# Fitting a nanobody to a DUF433 protein

This site on a bacterial DUF433 domain-containing protein mixes charged side chains with nonpolar patches, spread over helices and loops. A binder has to cover the oily parts while offering partners to any polar groups it takes out of water. All structures and binding effects here are a model's presumably reasonable guesses, not measurements.

Target: MPELEPTPQSIWQYLVSRPHPWRKQLYVKGRRLLASTVWQDMQLNTLSPEEAAENFSLPIAAVNEIIRYCEANHELIKMEAEEERYRLEQQGVRVESQAAS

Starting nanobody: QVQLVESGGGLVQPGGSLRLSCAASGFPFRAYFMNWVRQPPGKGLEWVSGINGAGSLKVYADSVEGRFTIIRDNDKKMVYLQMTSLKTEDTAVYYCAKDESDPFDPPRPELDHEGQGTQVTVSS

The predicted pose of the binder on its target:
């Protein structure tokens, strides 16, 4: 994978790096939840920050931080989504994504 | 408390269709990759299909690709498995299982399921 530099960890209150073989994007602190999972759900399902906070059981400040993080790192997030698909396919898993969707 | 309640199973002839449902509660549903797993008679658990929190990524075991469709409704906290072209090999108890969002987070030994499942029997 190309090397993208993530935003420095020290400026995020609710997001943290977790050990991972190839993923560099940040997780919600204390959870196995990727910041991008929240952000992508908000975009696909037109969720307000308040709705996302309720739906993911997160403080509203965490959701606002997730938005800032994902906007600042959108290329990394896109690249890792492509890597995820590739690795699933290499494991013999049949993948169907909502294309352009 | 976490609850996953499966329903919609039944007896069907080969070539038939069924739609399984899973009602979820007690956890932040949108945060979870949701799966269907099944246990054929006298065998261990077999992963069938999965769908990410946003519904933008659906994955299938090779044996069911093209015949089964996974669907989620995040507002109703429901997961469905639309099964078509059923075969006798699809006979099993079907469970839904949750896994928080990242299927590639450091290796885990098995999918976690908590419901009683729903029986699907495909026989001529």
């Amino acid at each position: 994978m190309p090397e993208l530099e993530p935003t420095p960890q020290s400026i995020w209150q609710y997001l943290v790096s977790r050990p991972h073989p190839w993923r560099k994007q940040l997780y919600v602190k204390g959870r196995r939840l990727l910041a991008s999972t929240v952000w992508q759900d908000m975009q696909l399902n037109t969720l307000s920050p308040e709705e996302a906070a309720e739906n993911f059981s997160l403080p509203i400040a965490a959701v606002n931080e997730i938005i800032r993080y994902c906007e600042a790192n959108h290329e990394l997030i896109k690249m890792e989504a492509e890597e995820e698909r590739y690795r699933l396919e290499q494991q013999g898993v049949r993948v169907e994504s909502q294309a352009a969707s | 408390q976490v609850q996953l309640v499966e329903s919609g199973g039944g007896l069907v002839q080969p070539g038939g269709s069924l739609r399984l449902s899973c009602a979820a509660s007690g956890f932040p549903f949108r945060a979870y990759f949701m799966n269907w797993v099944r246990q054929p008679p006298g065998k261990g658990l077999e992963w069938v299909s999965g769908i990410n929190g946003a519904g933008s990524l659906k994955v299938y075991a090779d044996s069911v690709e093209g015949r089964f469709t996974i669907i989620r409704d995040n507002d109703k906290k429901m997961v469905y498995l639309q099964m078509t072209s059923l075969k006798t090999e699809d006979t099993a108890v079907y469970y839904c299982a949750k896994d928080e969002s990242d299927p590639f987070d450091p290796p885990r030994p098995e999918l976690d399921h908590e419901g009683q499942g729903t029986q699907v029997t495909v026989s001529s």

Numbering is sequential along each chain, not an antibody scheme. Substitutions are always in the binder, and each trial is built on and compared with the best design so far.

## Trial 1: S56Q+S101E+P103V

Binder S56 shares a backbone hydrogen bond with target Q98, while S101 and P103 graze target R32 and E84, respectively. Is S56Q+S101E+P103V predicted to bind less or more avidly?

Result: More avidly, and all three are kept. Q56 packs against target L44, while E101 and V103 brush target R32. The leucine contact may help, but no substitution can be credited alone.

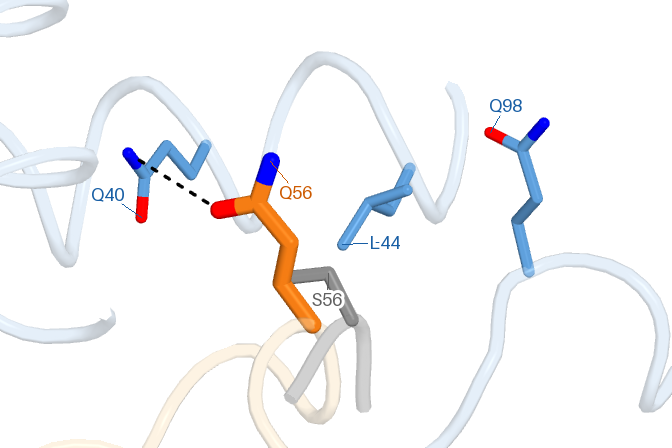
S56Q near target Q40, L44 and Q98, with the old side chain gray, the new one orange and target residues blue. Here and below, any dashes link polar atoms that lie close in one sampled model; a bond that most other predictions lack is treated as absent in the text.

## Trial 2: D102S

Binder D102 now only skims target R32. True or false: D102S weakens predicted binding?

Result: False, it strengthens it, and D102S is kept. Serine rests against target L34 and hydrogen-bonds to its backbone and to target T37. A small hydroxyl probably fits this loop and helix better than a charged carboxylate.

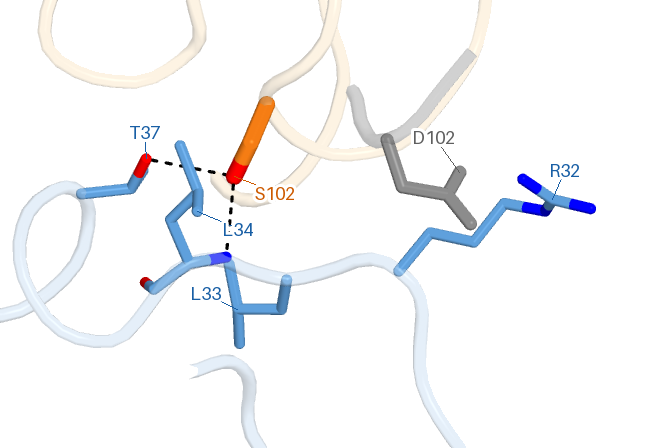
D102S near target R32, L33, L34 and T37, with the old binder laid onto the new pose.

## Trial 3: P106F

Binder P106 hardly reaches target Q91. Would P106F leave predicted binding unaffected?

Result: Yes, essentially, so proline stays. Phenylalanine lies against target Q91 and V93, but the added contact brings no evident benefit.

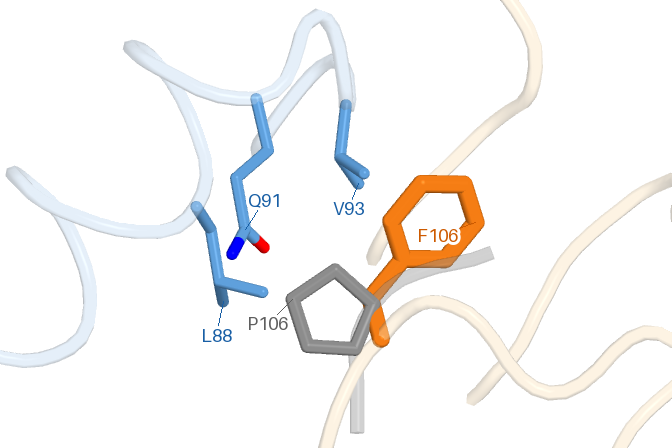
P106F near target L88, Q91 and V93.

## Trial 4: A54P

Binder A54 sits against Q40 and D41 on a target helix. Is the A54P variant expected to be a stronger binder?

Result: Yes, and it is carried forward. Proline keeps those contacts, adds target T37 and hydrogen-bonds through its backbone to target N45. Its ring may both fill space and steady the binder loop.

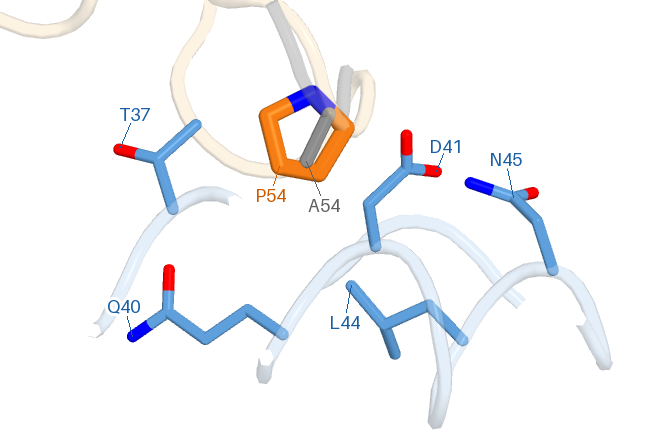
A54P near target T37, Q40, D41 and N45.

## Trial 5: P54S

Binder P54 engages target T37, Q40, D41 and N45. How does modelled binding shift, if at all, with P54S?

Result: Downward, so proline stays. Serine only grazes target Q40, D41 and L44, suggesting that a flexible, polar residue cannot reproduce the ring's snug fit.

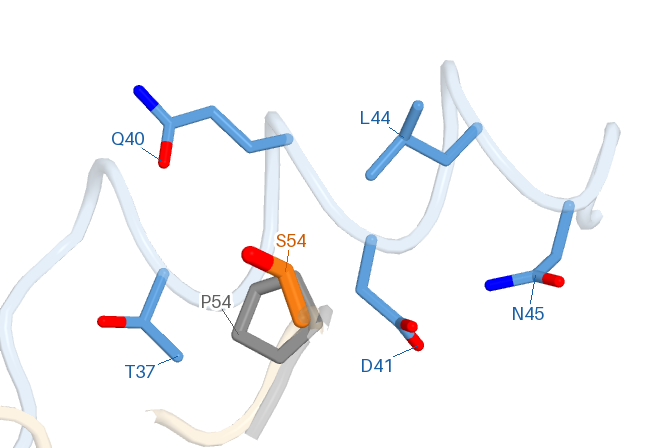
P54S near target T37, Q40, D41 and L44.

## Trial 6: V59W+E101I

Binder V59 nestles against target V93 and V95. Binder E101 forms a salt bridge with target R31 and hydrogen-bonds to the target backbone at R32 and L33. Is V59W+E101I predicted to bind less or more avidly?

Result: Far less avidly, and it is dropped. No reliable bound arrangement emerges. Tryptophan may crowd the valines, and isoleucine cannot make glutamate's polar bonds, but their effects are not separated.

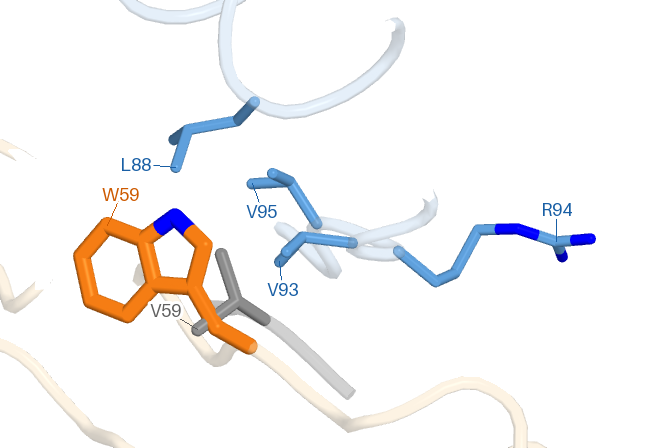
V59W near target L88, V93, R94 and V95.

## Trial 7: P54L+S102N

Binder P54 rests on the target helix, and S102 bonds to target T37 and the L34 backbone. True or false: P54L+S102N weakens predicted binding?

Result: True, greatly, so neither is kept. Leucine loses target T37 and N45, while asparagine retains its T37 bond but not the one to L34. Either larger side chain could spoil a close fit.

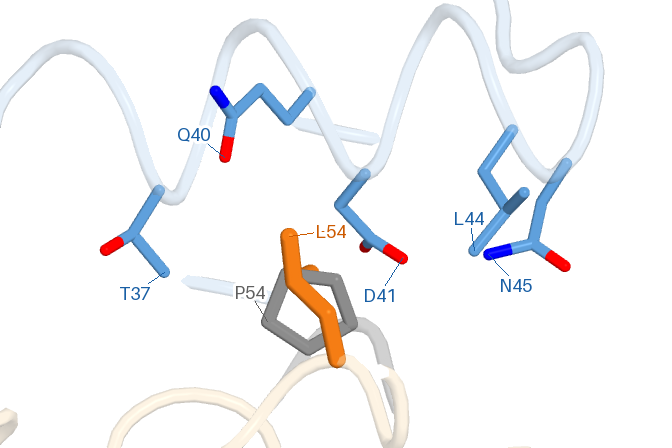
P54L near target T37, Q40, D41 and N45.

## Trial 8: E101S+V103P

Binder E101 grips the target loop from R31 to L33, and V103 touches target R23 and Y27. Would E101S+V103P leave computed binding unaffected?

Result: Yes, essentially, and it is not adopted. S101 hydrogen-bonds to target R32, while P103 has no lasting contact. Gains elsewhere, including a salt bridge from binder D99 to target R32, may offset the losses.

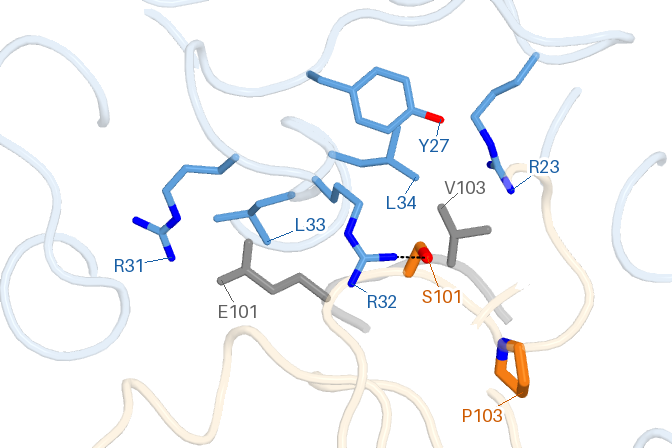
E101S+V103P near target R23, Y27, R31, R32 and L33.

## Trial 9: V59D+E100D+E101Y

Binder V59 covers target V93 and V95, while E100 and E101 pair with target R32 and R31, respectively. Is V59D+E100D+E101Y expected to bind more strongly?

Result: No, far more weakly, and it is discarded. The binder cannot be placed with confidence. Putting a charge against valines is a plausible cause, though the other substitutions may contribute.

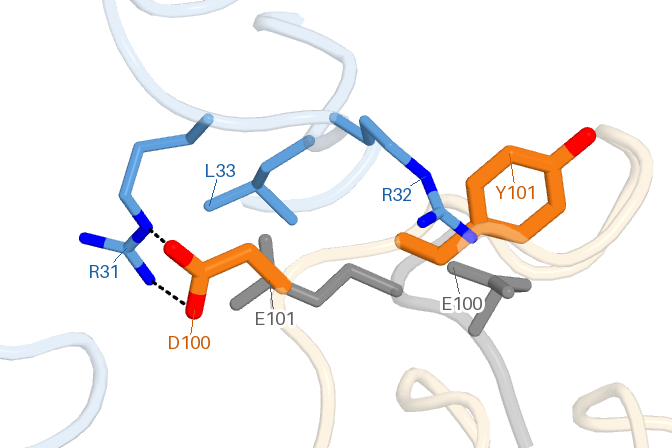
E100D+E101Y near target R31, R32 and L33.

## Trial 10: S102T+F104L

Binder S102 bonds to target L34 and T37, and F104 leans on target L88. How does predicted binding shift, if at all, with S102T+F104L?

Result: Sharply downward, so both are dropped. Threonine bonds to the target backbone at R32 and L34 but loses T37, and leucine merely brushes target R32. The extra methyl, the missing aromatic ring or both could be responsible.

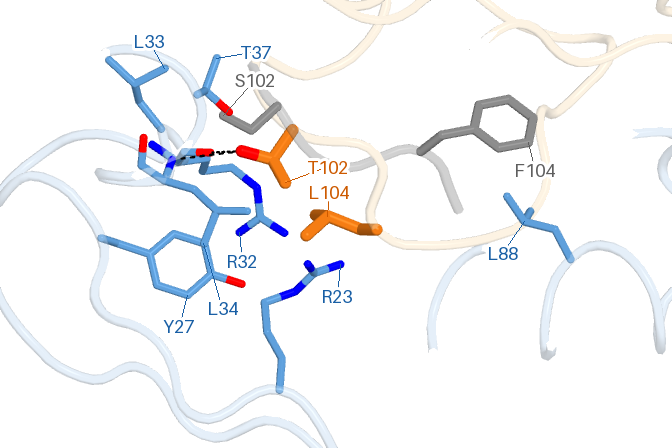
S102T+F104L near target R32, L34, T37 and L88.

## Trial 11: L111F

Binder L111 has no consistent contact with the target. Is L111F predicted to bind less or more avidly?

Result: Less avidly, so leucine stays. Phenylalanine makes no steady contact either, yet binder L57, E101 and S102 lose some packing. The effect is presumably indirect, since no direct contact explains it.

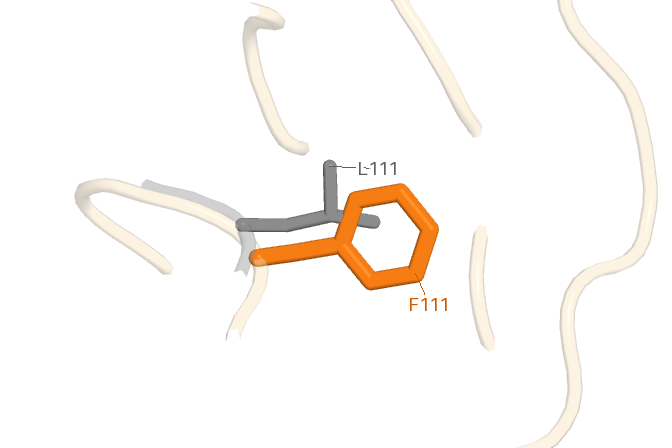
L111F, with no target residue close enough to draw.

## Trial 12: P28T+P107D

Binder P28 skims target R31, N55 and S57, while P107 has no stable target contact. True or false: P28T+P107D weakens modelled binding?

Result: False, it becomes much stronger, and both are kept. T28 packs against target F56, D107 grazes target Q91, and binder P106 settles onto target L88 and Q91. Replacing prolines may let the loops adjust, though neither substitution is tested alone.

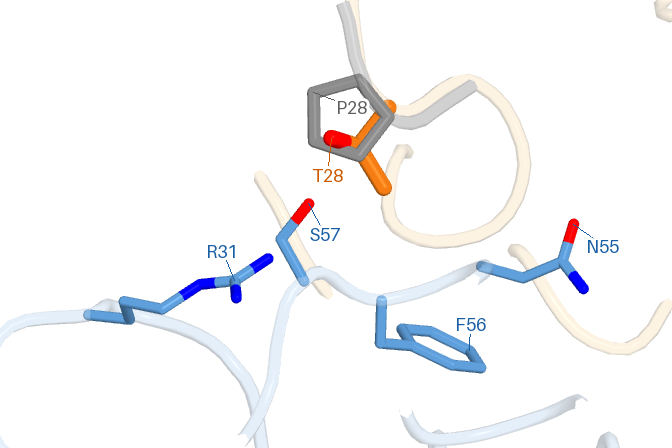
P28T near target R31, N55, F56 and S57.

## Trial 13: L57I

Binder L57 lies against R85 and L88 on a target helix. Would L57I leave predicted binding unaffected?

Result: No, it would drop steeply, so leucine stays. Isoleucine loses that packing and only skims target E84, V95, E96 and S97. The two are isomers, so shape is the likely cause: isoleucine branches closer to the backbone.

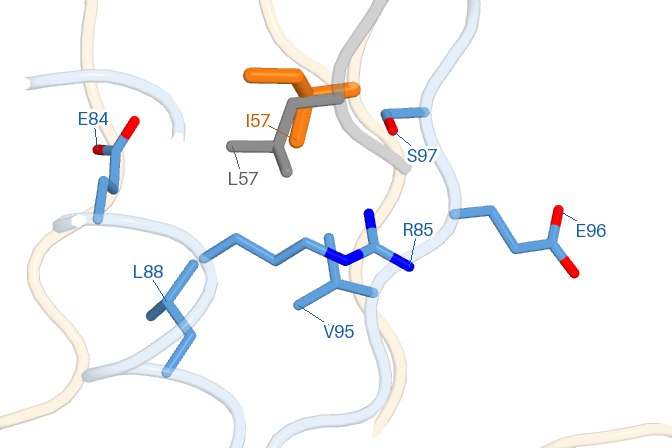
L57I near target E84, R85, L88 and V95.

## Trial 14: T28L+R30F+P54Y

Binder T28 touches target F56, and P54 sits on the helix around target D41. Binder R30 forms a salt bridge with that aspartate and lies along target L47, N55 and F56. Is T28L+R30F+P54Y expected to bind more strongly?

Result: No, far more weakly, and it is set aside. No trustworthy pose is found. Phenylalanine cannot replace the salt bridge, and added bulk may also interfere.

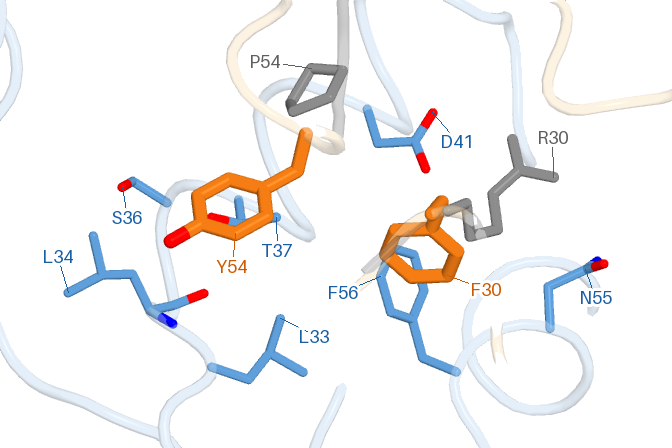
R30F+P54Y near target T37, D41, N55 and F56, with the variant laid onto the earlier design's pose.

## Trial 15: R30K+V59L+E100A

Binder R30 pairs with target D41, V59 meets target V93 and V95, and E100 now only grazes target R32. How does computed binding shift, if at all, with R30K+V59L+E100A?

Result: Far downward, so none is kept. Lysine retains the salt bridge but loses target L47, leucine adds target L88, and alanine still grazes R32. Binder P54, L57 and E101 lose contacts, suggesting a wider disturbance that cannot be pinned on one substitution.

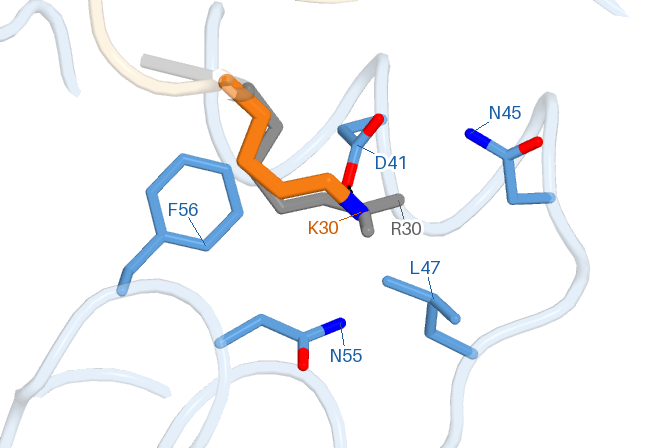
R30K near target D41, L47, N55 and F56.

## Trial 16: P54Y

Binder P54 fits against target T37, Q40 and D41, its backbone bonded to target N45. Is P54Y alone predicted to bind less or more avidly?

Result: Far less avidly, so proline stays. Tyrosine hydrogen-bonds to target Q40 and touches L44 but gives up T37, D41 and N45. It is probably too large for proline's niche.

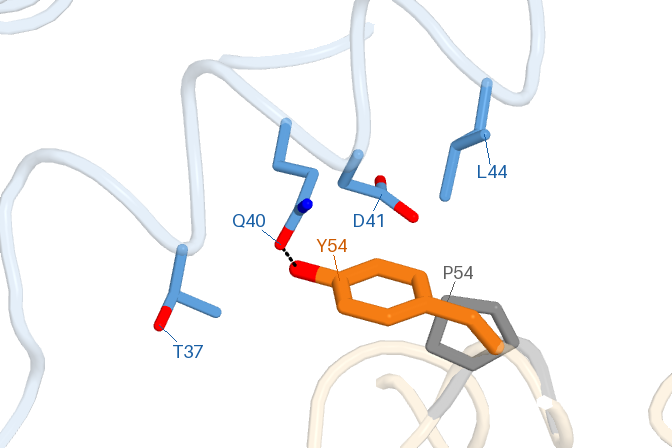
P54Y near target T37, Q40, D41 and L44, with the old binder laid onto the new pose.

## Trial 17: P54E

Binder P54 still contacts target T37, Q40, D41 and N45. True or false: P54E weakens predicted binding?

Result: True, severely, and it is rejected. The complex has no dependable pose. Glutamate would bring negative charge beside target D41, plausibly adding repulsion to the loss of the ring.

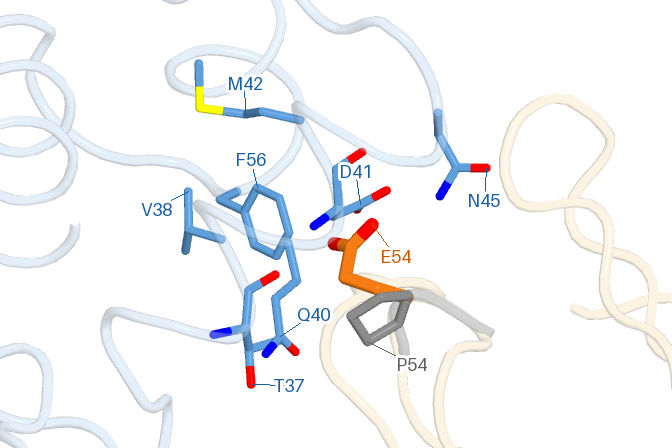
P54E near target T37, Q40, D41 and N45, with the variant laid onto the earlier design's pose.

## What this target wants from a binder

The best design overall comes from trial 12 and carries P28T+A54P+S56Q+S101E+D102S+P103V+P107D. It is predicted to bind far better than the start, with a confidently modelled interface.

Final nanobody: QVQLVESGGGLVQPGGSLRLSCAASGFTFRAYFMNWVRQPPGKGLEWVSGINGPGQLKVYADSVEGRFTIIRDNDKKMVYLQMTSLKTEDTAVYYCAKDEESVFDPDRPELDHEGQGTQVTVSS

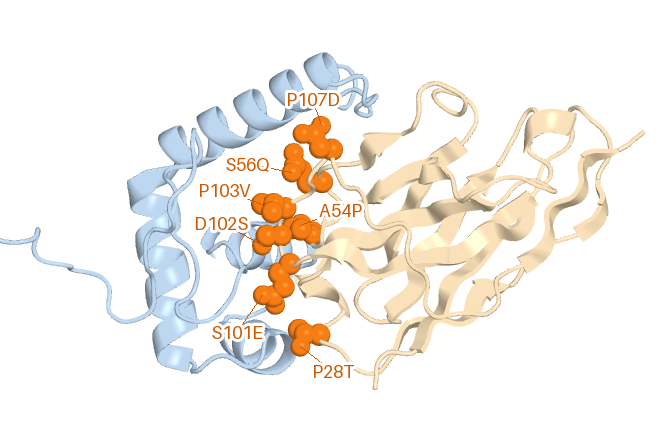
The final complex, with the target pale blue, the binder pale orange and side chains that differ from the start as orange spheres.

The predictions favor compact residues near target T37: proline at binder position 54 for close packing, and serine at 102 for hydrogen bonding. They also favor leucine at 57, against target R85 and L88. Each preference is supported by a single substitution.

Less directly, they favor binder T28 and D107 together, arginine at 30 facing target D41, and nonpolar V59 and F104 over target L88, V93 and V95. Binder E101 pairs with target R31, though it is replaceable by serine alongside V103P. Binder K58 and Y60 bond to the target backbone at E96 and R94, and binder D62 forms a salt bridge with that arginine, but these positions go untested.

The predictions disfavor serine, bulk or negative charge at 54, isoleucine at 57 and phenylalanine at 111. Every combination that replaces V59 also fares poorly. At this site, even a chemically similar side chain needs checking for shape.